# Reading the interface between a minibinder and a YlxR domain protein

The target is a YlxR domain-containing protein from Cyanophyceae, possibly a single domain of it: MKPNHRRCVSCRKVGPKEAFWRLVRLYPSHQVQLDRGMGRSVYLCPEAECLKVAQKKNRLGRSLKASVSNEIYQTLWQRLATSSPASQYQPNGQEIPNPNRVNSQPPI

The starting design is a 90-residue minibinder: NLKRRRLRLMLMRRYRRLMRAVEAGALSEREIDNEIDQIYNDAENMIVELVGGGDEDEAEELEEVADGDIAEIIKSVRDYLARRRRAGHQ

Predicted structure:
Amino acid sequence: MKPNHRRCVSCRKVGPKEAFWRLVRLYPSHQVQLDRGMGRSVYLCPEAECLKVAQKKNRLGRSLKASVSNEIYQTLWQRLATSSPASQYQPNGQEIPNPNRVNSQPPI
Amino acid sequence: NLKRRRLRLMLMRRYRRLMRAVEAGALSEREIDNEIDQIYNDAENMIVELVGGGDEDEAEELEEVADGDIAEIIKSVRDYLARRRRAGHQ
Repeated sequence: MKPNHRRCVSCRKVGPKEAFWRLVRLYPSHQVQLDRGMGRSVYLCPEAECLKVAQKKNRLGRSLKASVSNEIYQTLWQRLATSSPASQYQPNGQEIPNPNRVNSQPPI
Repeated sequence: NLKRRRLRLMLMRRYRRLMRAVEAGALSEREIDNEIDQIYNDAENMIVELVGGGDEDEAEELEEVADGDIAEIIKSVRDYLARRRRAGHQ
């Protein structure tokens, strides 16, 4: 595999590492955080299907050999929600103008 | 065992190369993160090559060896950067 290329843990797509979210298990605590840090890493497409599969099957935790907190999943779902056309930006956080809250419903 | 020795030798070479670059000030924090990630990836690829899809217990043992060796690499990088930061206060 080319240097700087990685593979999504859910769909196995290969691409430049900037195309993915990175989760890292930090040394020595084994706490998992997003984006930065020295440690074992796993990569995930920034797409709802890939996140849903990873969460349902615990693919992130299994790959990292560490627990992935609910806060991590909440953050990733929020990243996807802020990509919605109708609720592109809310400076105060979680409130989304969309009255149906579609992202809170598990389609699969 | 020969497979374990080969894996650990590769990891020692990566350790020396990484530490040389870190000591030279040649890597940003992000680049250090990326190098550690690449070392994990190379270890995983080498384990697959060494085991050839055979014994899952052997593969898991080698993965634990690699994880331990890379944890020591991370400790060395962290310890060096902490020492350099203290020396910069003198």

The site on the target is rich in positive charge, with Arg6, Arg25 and Arg40 on strands and Arg36 and Lys65 in loops. Its loop residues Tyr27 and Met38 offer nonpolar surface. The binder meets this site with helices 2 and 3. All structures and binding outcomes here are model predictions, not laboratory findings.

Each round edits the incumbent, the best design so far, and is judged against it.

## Helix 3 and the center of the site

Problem 1. Binder Asp67 forms salt bridges with target Arg25 and Arg40. What follows from Asp67→Asn?

Solution. The variant is a much poorer predicted binder, and the edit is dropped. The model cannot place it on the target with confidence. Asparagine keeps roughly the shape of aspartate without its charge, which suggests that the arginines need a negative partner.

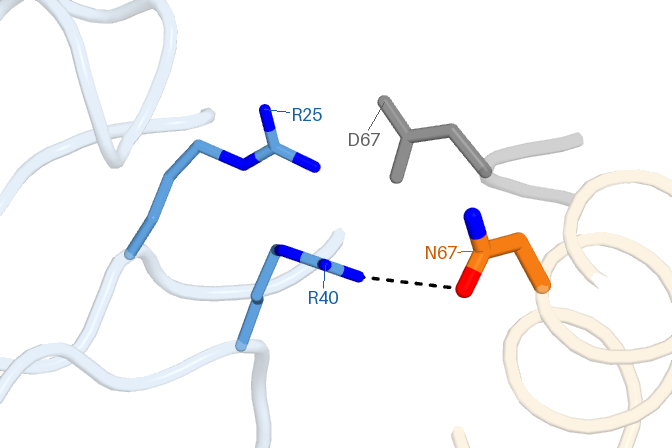
Asp67→Asn, with the old side chain in gray, the new one in orange, and target Arg25 and Arg40 in blue. Dashes in these pictures mark polar contacts in a single prediction; a bond that most other predictions lack is treated as absent in the text.

Problem 2. Farther along helix 3, binder Val77 rests against target Met38. How does Val77→Lys fare?

Solution. It is about as likely to bind, by the model, so the incumbent stays. Lys77 still touches target Met38, perhaps because its hydrocarbon stem can stand in for valine. Binder Gln38 gains a hydrogen bond to the backbone of target Asn4, while binder Ile32 and Asp33 lose contacts.

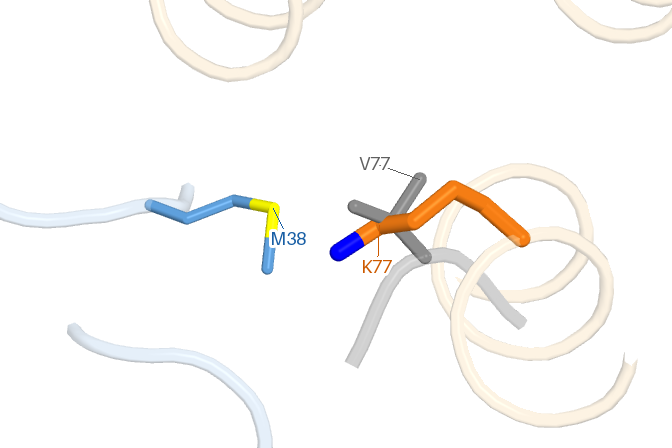
Val77→Lys beside target Met38.

## Across helices 2 and 3

Problem 3. Binder Gln38, on helix 2, hydrogen-bonds to target Arg6, and binder Lys75, on helix 3, lies against target Tyr27. What do Gln38→Trp and Lys75→Phe do together?

Solution. The pair makes a much poorer predicted binder and is set aside. Trp38 lies against target Lys2, Pro3 and Arg6 without the hydrogen bond, and Phe75 only grazes target Tyr27. Added bulk may be a poor exchange for the original contacts, though this round alone cannot divide the blame.

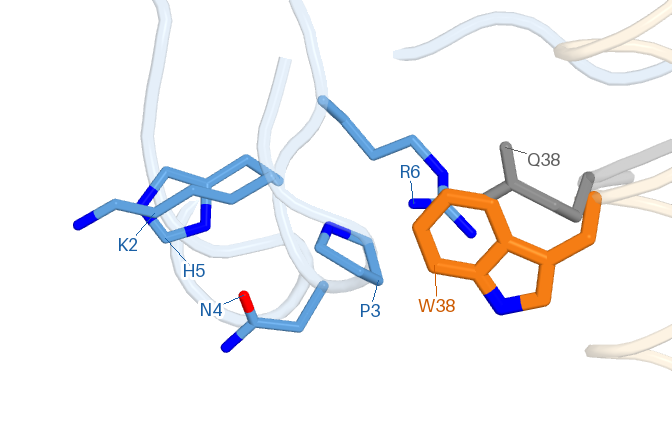
Gln38→Trp with the target stretch from Lys2 to Arg6.

Problem 4. Binder Tyr40, on helix 2, covers target Gly39 and Arg40, while binder Glu64, on helix 3, forms a salt bridge with target Lys65. What is the effect of Tyr40→Leu with Glu64→Leu?

Solution. By the model, this design is far less likely to bind, and neither edit is kept. No reliable arrangement of the complex emerges. The loss of the broad ring, the charge pair or both could be responsible.

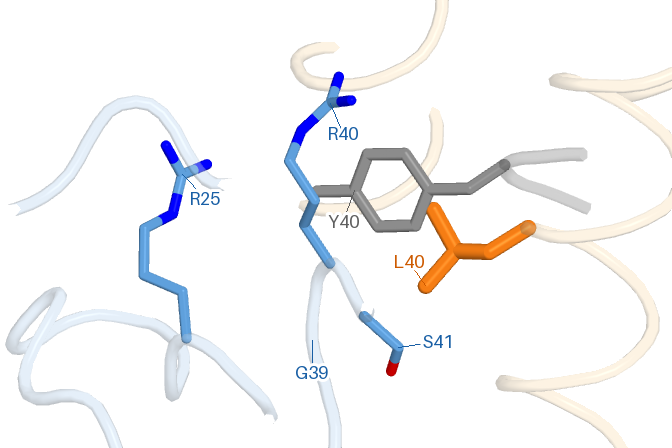
Tyr40→Leu near target Arg25, Gly39, Arg40 and Ser41.

Problem 5. On helix 2, binder Ile36 touches target Met38 and Gly39, next to where binder Tyr40 meets target Gly39 and Arg40. How does a design with Ile36→Thr and Tyr40→Phe compare?

Solution. It is a poorer predicted binder, so the incumbent holds. Thr36 still reaches target Met38 and Phe40 still reaches target Arg40, but neither retains the contact with target Gly39. Binder Asp33 also loses polar contacts. Glycine has no side chain and lets a partner approach the backbone closely, so a looser fit there is a plausible cause, with neither edit isolated.

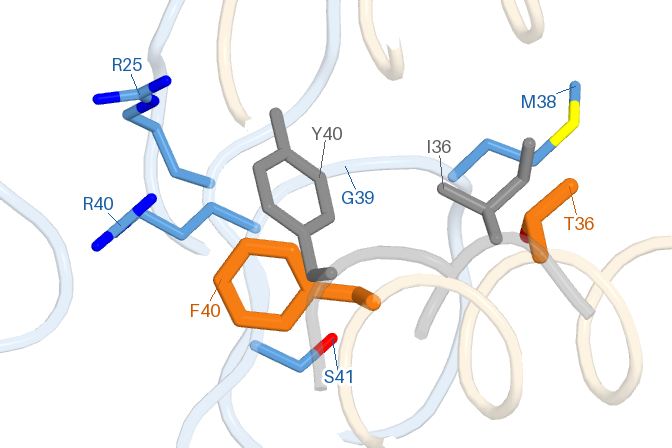
Ile36→Thr and Tyr40→Phe with target Arg25 and the stretch from Met38 to Ser41.

Problem 6. Binder Ile36 sits against target Met38 and Gly39, and binder Ala71, on helix 3, against target Tyr27. What comes of Ile36→Leu with Ala71→Trp?

Solution. The result is a much poorer predicted binder, and both edits are discarded. The model finds no trustworthy placement. Tryptophan may be too large for alanine's space, or leucine's different branching may spoil the fit on helix 2.

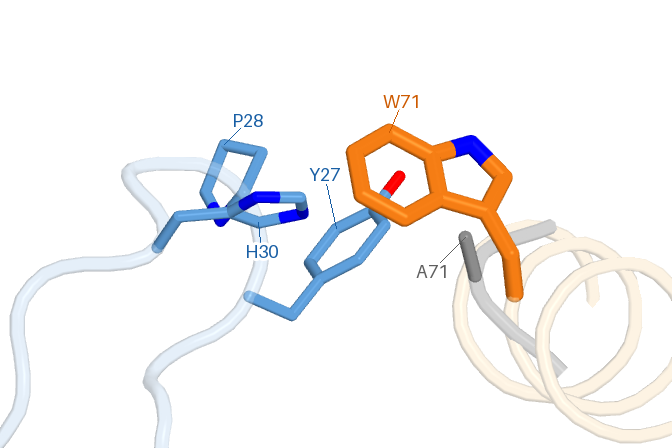
Ala71→Trp near target Tyr27, Pro28 and His30.

## Facing target Arg25 and Arg40

Problem 7. Binder Asp67 pairs with target Arg25 and Arg40. What happens with Asp67→Gln, which offers a longer amide than asparagine?

Solution. This variant is far less likely to bind, by the model, and Asp67 stays. Its position on the target is uncertain. Extra reach apparently does not make up for the missing charge.

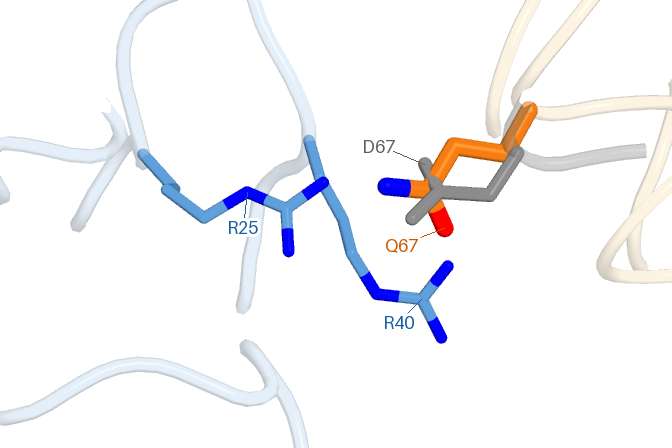
Asp67→Gln opposite target Arg25 and Arg40.

Problem 8. Asp67→Tyr puts an aromatic ring in place of the carboxylate that meets those same arginines. How does it compare with the incumbent?

Solution. It is a poorer predicted binder and is not kept, although the drop is smaller than with either amide. The binder sits differently, with Tyr67 against target Tyr27, Met38, Gly39 and Arg40 and hydrogen-bonded to the Gly39 backbone. This packing may partly offset the lost salt bridges.

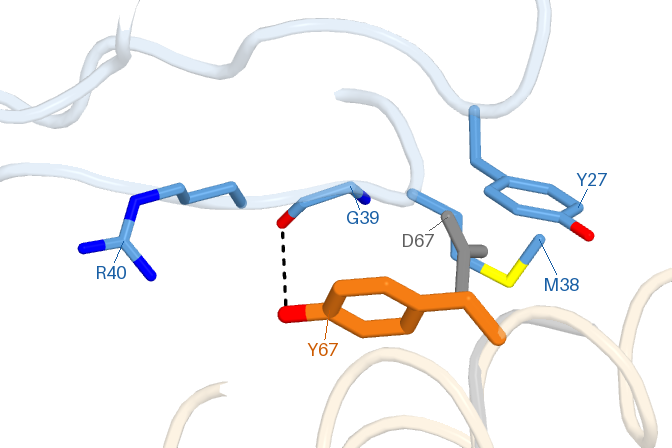
Asp67→Tyr with target Tyr27, Met38, Gly39 and Arg40, the old binder overlaid on the new pose.

Problem 9. Binder Glu63 only brushes target Lys65, one helical turn from the salt bridges of binder Asp67. What does combining Glu63→Thr with Asp67→Asn do?

Solution. The combination is far less likely to bind, by the model, and is dropped. No dependable complex is predicted. Asp67→Asn does similar damage alone, so little can be learned about Thr63.

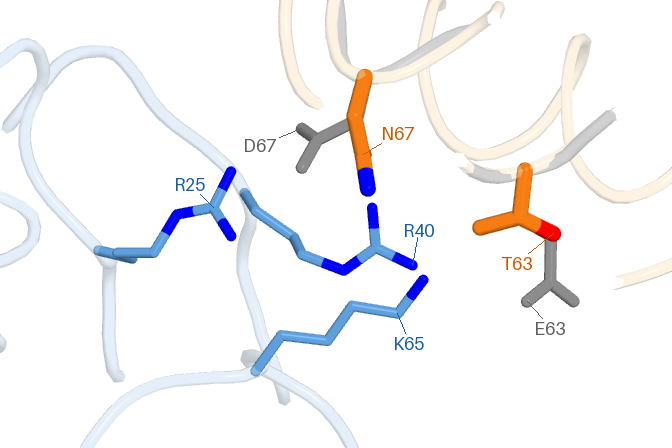
Glu63→Thr and Asp67→Asn with target Arg25, Arg40 and Lys65, the variant overlaid on the earlier design's pose.

## Around target Tyr27 and Met38

Problem 10. Binder Lys75 lies along target Tyr27. What does Lys75→Phe do on its own?

Solution. It yields a poorer predicted binder, so Lys75 remains. Phe75 still contacts target Tyr27. Binder Asp33 trades its salt bridge and backbone hydrogen bonds for packing against target Met38, and binder Asn45 now meets target Met1. The ring may shift how the binder sits. The larger drop in round 3 suggests that Gln38→Trp adds harm in that pairing.

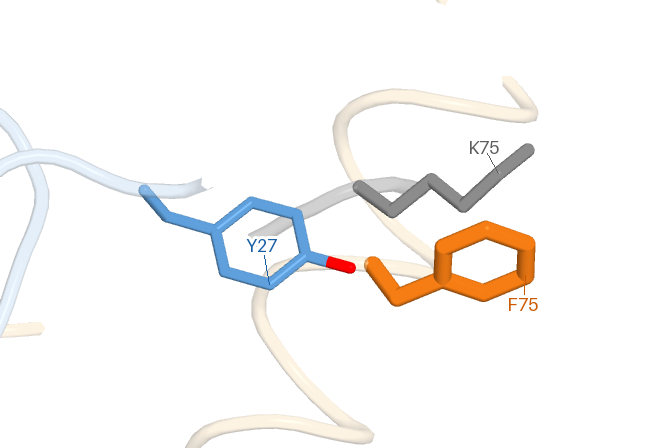
Lys75→Phe beside target Tyr27.

Problem 11. Binder Arg78, on helix 3, leans on target Tyr27 and Met38. How does Arg78→Trp affect the design?

Solution. The variant is a comparable predicted binder and does not replace the incumbent. Trp78 keeps those neighbors and adds target Pro28, while binder Asp33 and Asn45 gain packing against target Met38 and Met1, respectively. However, binder Ile32 leaves target Met38, and binder Asp33 loses polar contacts with target Arg36 and Gly37. The gains and losses may cancel.

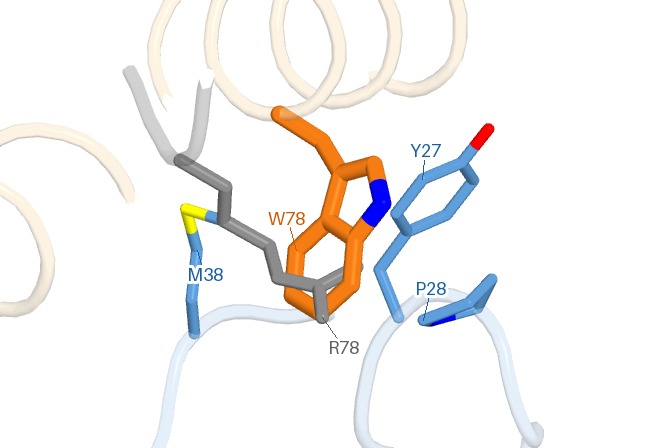
Arg78→Trp with target Tyr27, Pro28 and Met38.

Problem 12. Binder Ile74, on helix 3, also touches target Tyr27 and Met38. What results from Ile74→Val, which removes one carbon?

Solution. By the model, the design is less likely to bind, and Ile74 is retained. Val74 has the same partners, so its contacts alone do not explain the drop. It may fill the space less snugly. Binder Asp33 also loses its salt bridge to target Arg36 and its hydrogen bond to the target Met38 backbone.

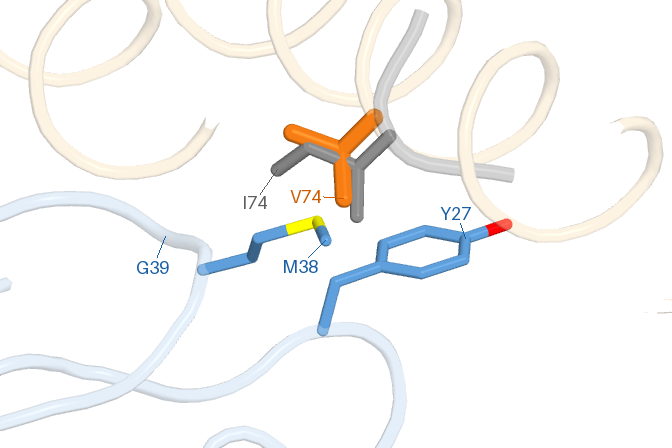
Ile74→Val near target Tyr27, Met38 and Gly39.

## The target loop at Arg36

Problem 13. Binder Arg5, on helix 1, has no lasting contact with the target. Binder Asp33, on helix 2, forms a salt bridge with target Arg36, touches target Gly37 and hydrogen-bonds to the backbone of target Gly37 and Met38. What do Arg5→Met and Asp33→Glu do together?

Solution. They make a much better predicted binder, which becomes the incumbent. Glu33 keeps the salt bridge and the Gly37 hydrogen bond, gives up the Met38 hydrogen bond, and lies along target Arg36, Gly37 and Met38. Binder Arg78 loses touch with target Met38, and Met5 finds no consistent partner.

Glutamate's extra methylene may let it pack along the loop while preserving the charge pair. That makes Glu33 the likelier contributor, but neither edit is tested alone.

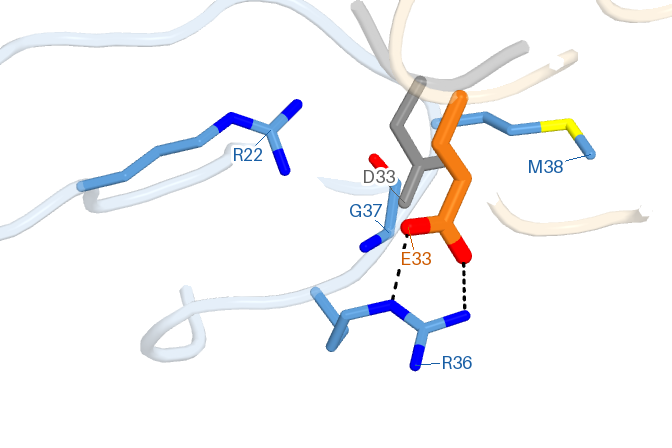
Asp33→Glu with target Arg22, Arg36, Gly37 and Met38.

Problem 14. Binder Arg30, on helix 2, rests against target Arg36, bringing like charges close together. What is the effect of Arg30→Glu?

Solution. The charge reversal gives a poorer predicted binder, so Arg30 stays. Glu30 still touches target Arg36 but forms no salt bridge. The contacts do not explain the loss, but they show that opposite charges placed nearby need not pair.

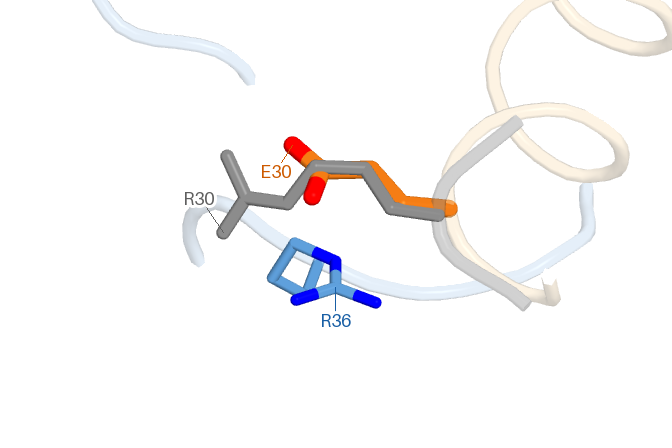
Arg30→Glu beside target Arg36.

## Along helix 3

Problem 15. In the incumbent, binder Glu63 makes only glancing contact with target Arg40. How does the shorter side chain of Glu63→Asp fare?

Solution. This design is more likely to bind, by the model, and takes over as the incumbent. Asp63 forms salt bridges with target Arg40 and Lys65. Since the charge is unchanged, the gain probably comes from geometry, with a shorter, less flexible side chain holding the carboxylate within reach of both partners.

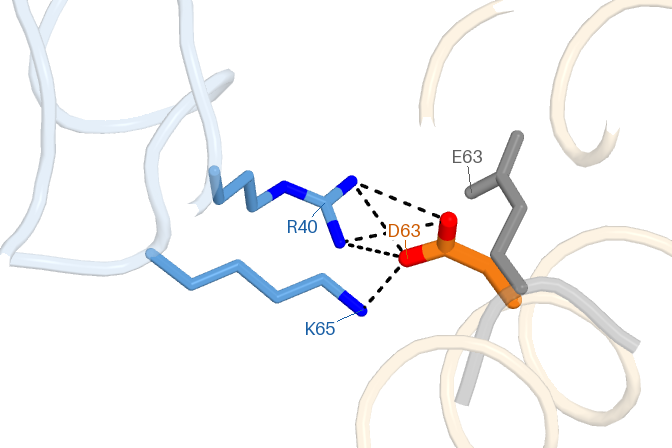
Glu63→Asp with target Arg40 and Lys65.

Problem 16. Binder Arg78 now rests only on target Tyr27. What follows from Arg78→Val?

Solution. The variant is about equally likely to bind, by the model, and the edit is not carried forward. Val78 maintains contact with target Tyr27, although binder Ala71 loses it. Together with the tryptophan result, this suggests that position 78 needs neither a positive charge nor a particular size.

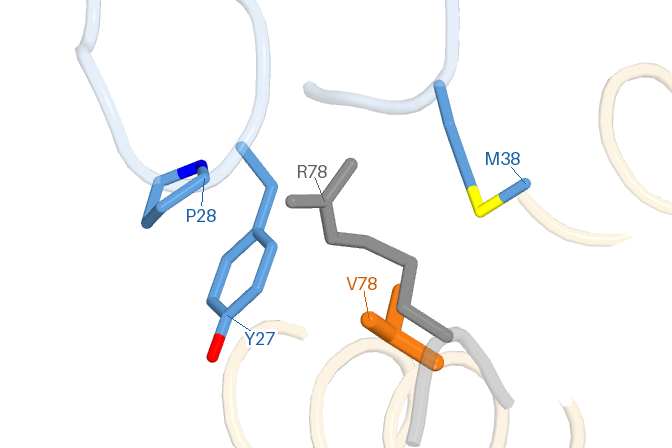
Arg78→Val near target Tyr27, Pro28 and Met38.

## The whole interface

The best design overall comes from round 15 and carries Arg5→Met, Asp33→Glu and Glu63→Asp: NLKRMRLRLMLMRRYRRLMRAVEAGALSEREIENEIDQIYNDAENMIVELVGGGDEDEAEELDEVADGDIAEIIKSVRDYLARRRRAGHQ

It is a much better predicted binder than the starting design, and its interface is modelled with confidence.

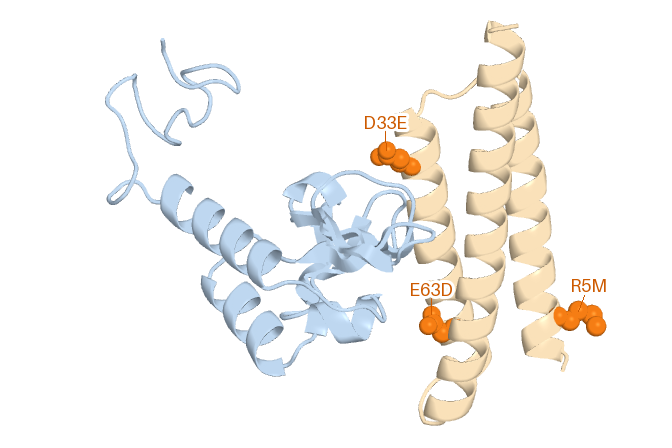
The final complex, with the target in pale blue, the binder in pale orange and the side chains that differ from the start as orange spheres.

The predictions favor acidic side chains of the right length opposite the target's positive charges. Binder Asp67 pairs with target Arg25 and Arg40, and every replacement tried is worse. The shorter Asp63 suits target Arg40 and Lys65, while the longer Glu33, tested only alongside Met5, appears to suit the target's Arg36 loop. Binder Asp37, though never varied, forms salt bridges with target Arg6, Lys17 and Arg22 and hydrogen bonds with target Ser41 and Tyr43.

Around target Tyr27, Met38 and Gly39, the predictions favor close packing, with isoleucine over valine at binder position 74 and lysine over phenylalanine at 75. They also support keeping binder Ile36, Tyr40 and the small Ala71, along with the polar Gln38 and Glu64, although that evidence comes from paired edits. Binder positions 77 and 78 tolerate the substitutions tried.

The changes to avoid, by the model, are neutralizing binder Asp67, swapping binder Arg30 for glutamate on charge grounds alone, and adding aromatic bulk on the assumption that more surface means a better fit.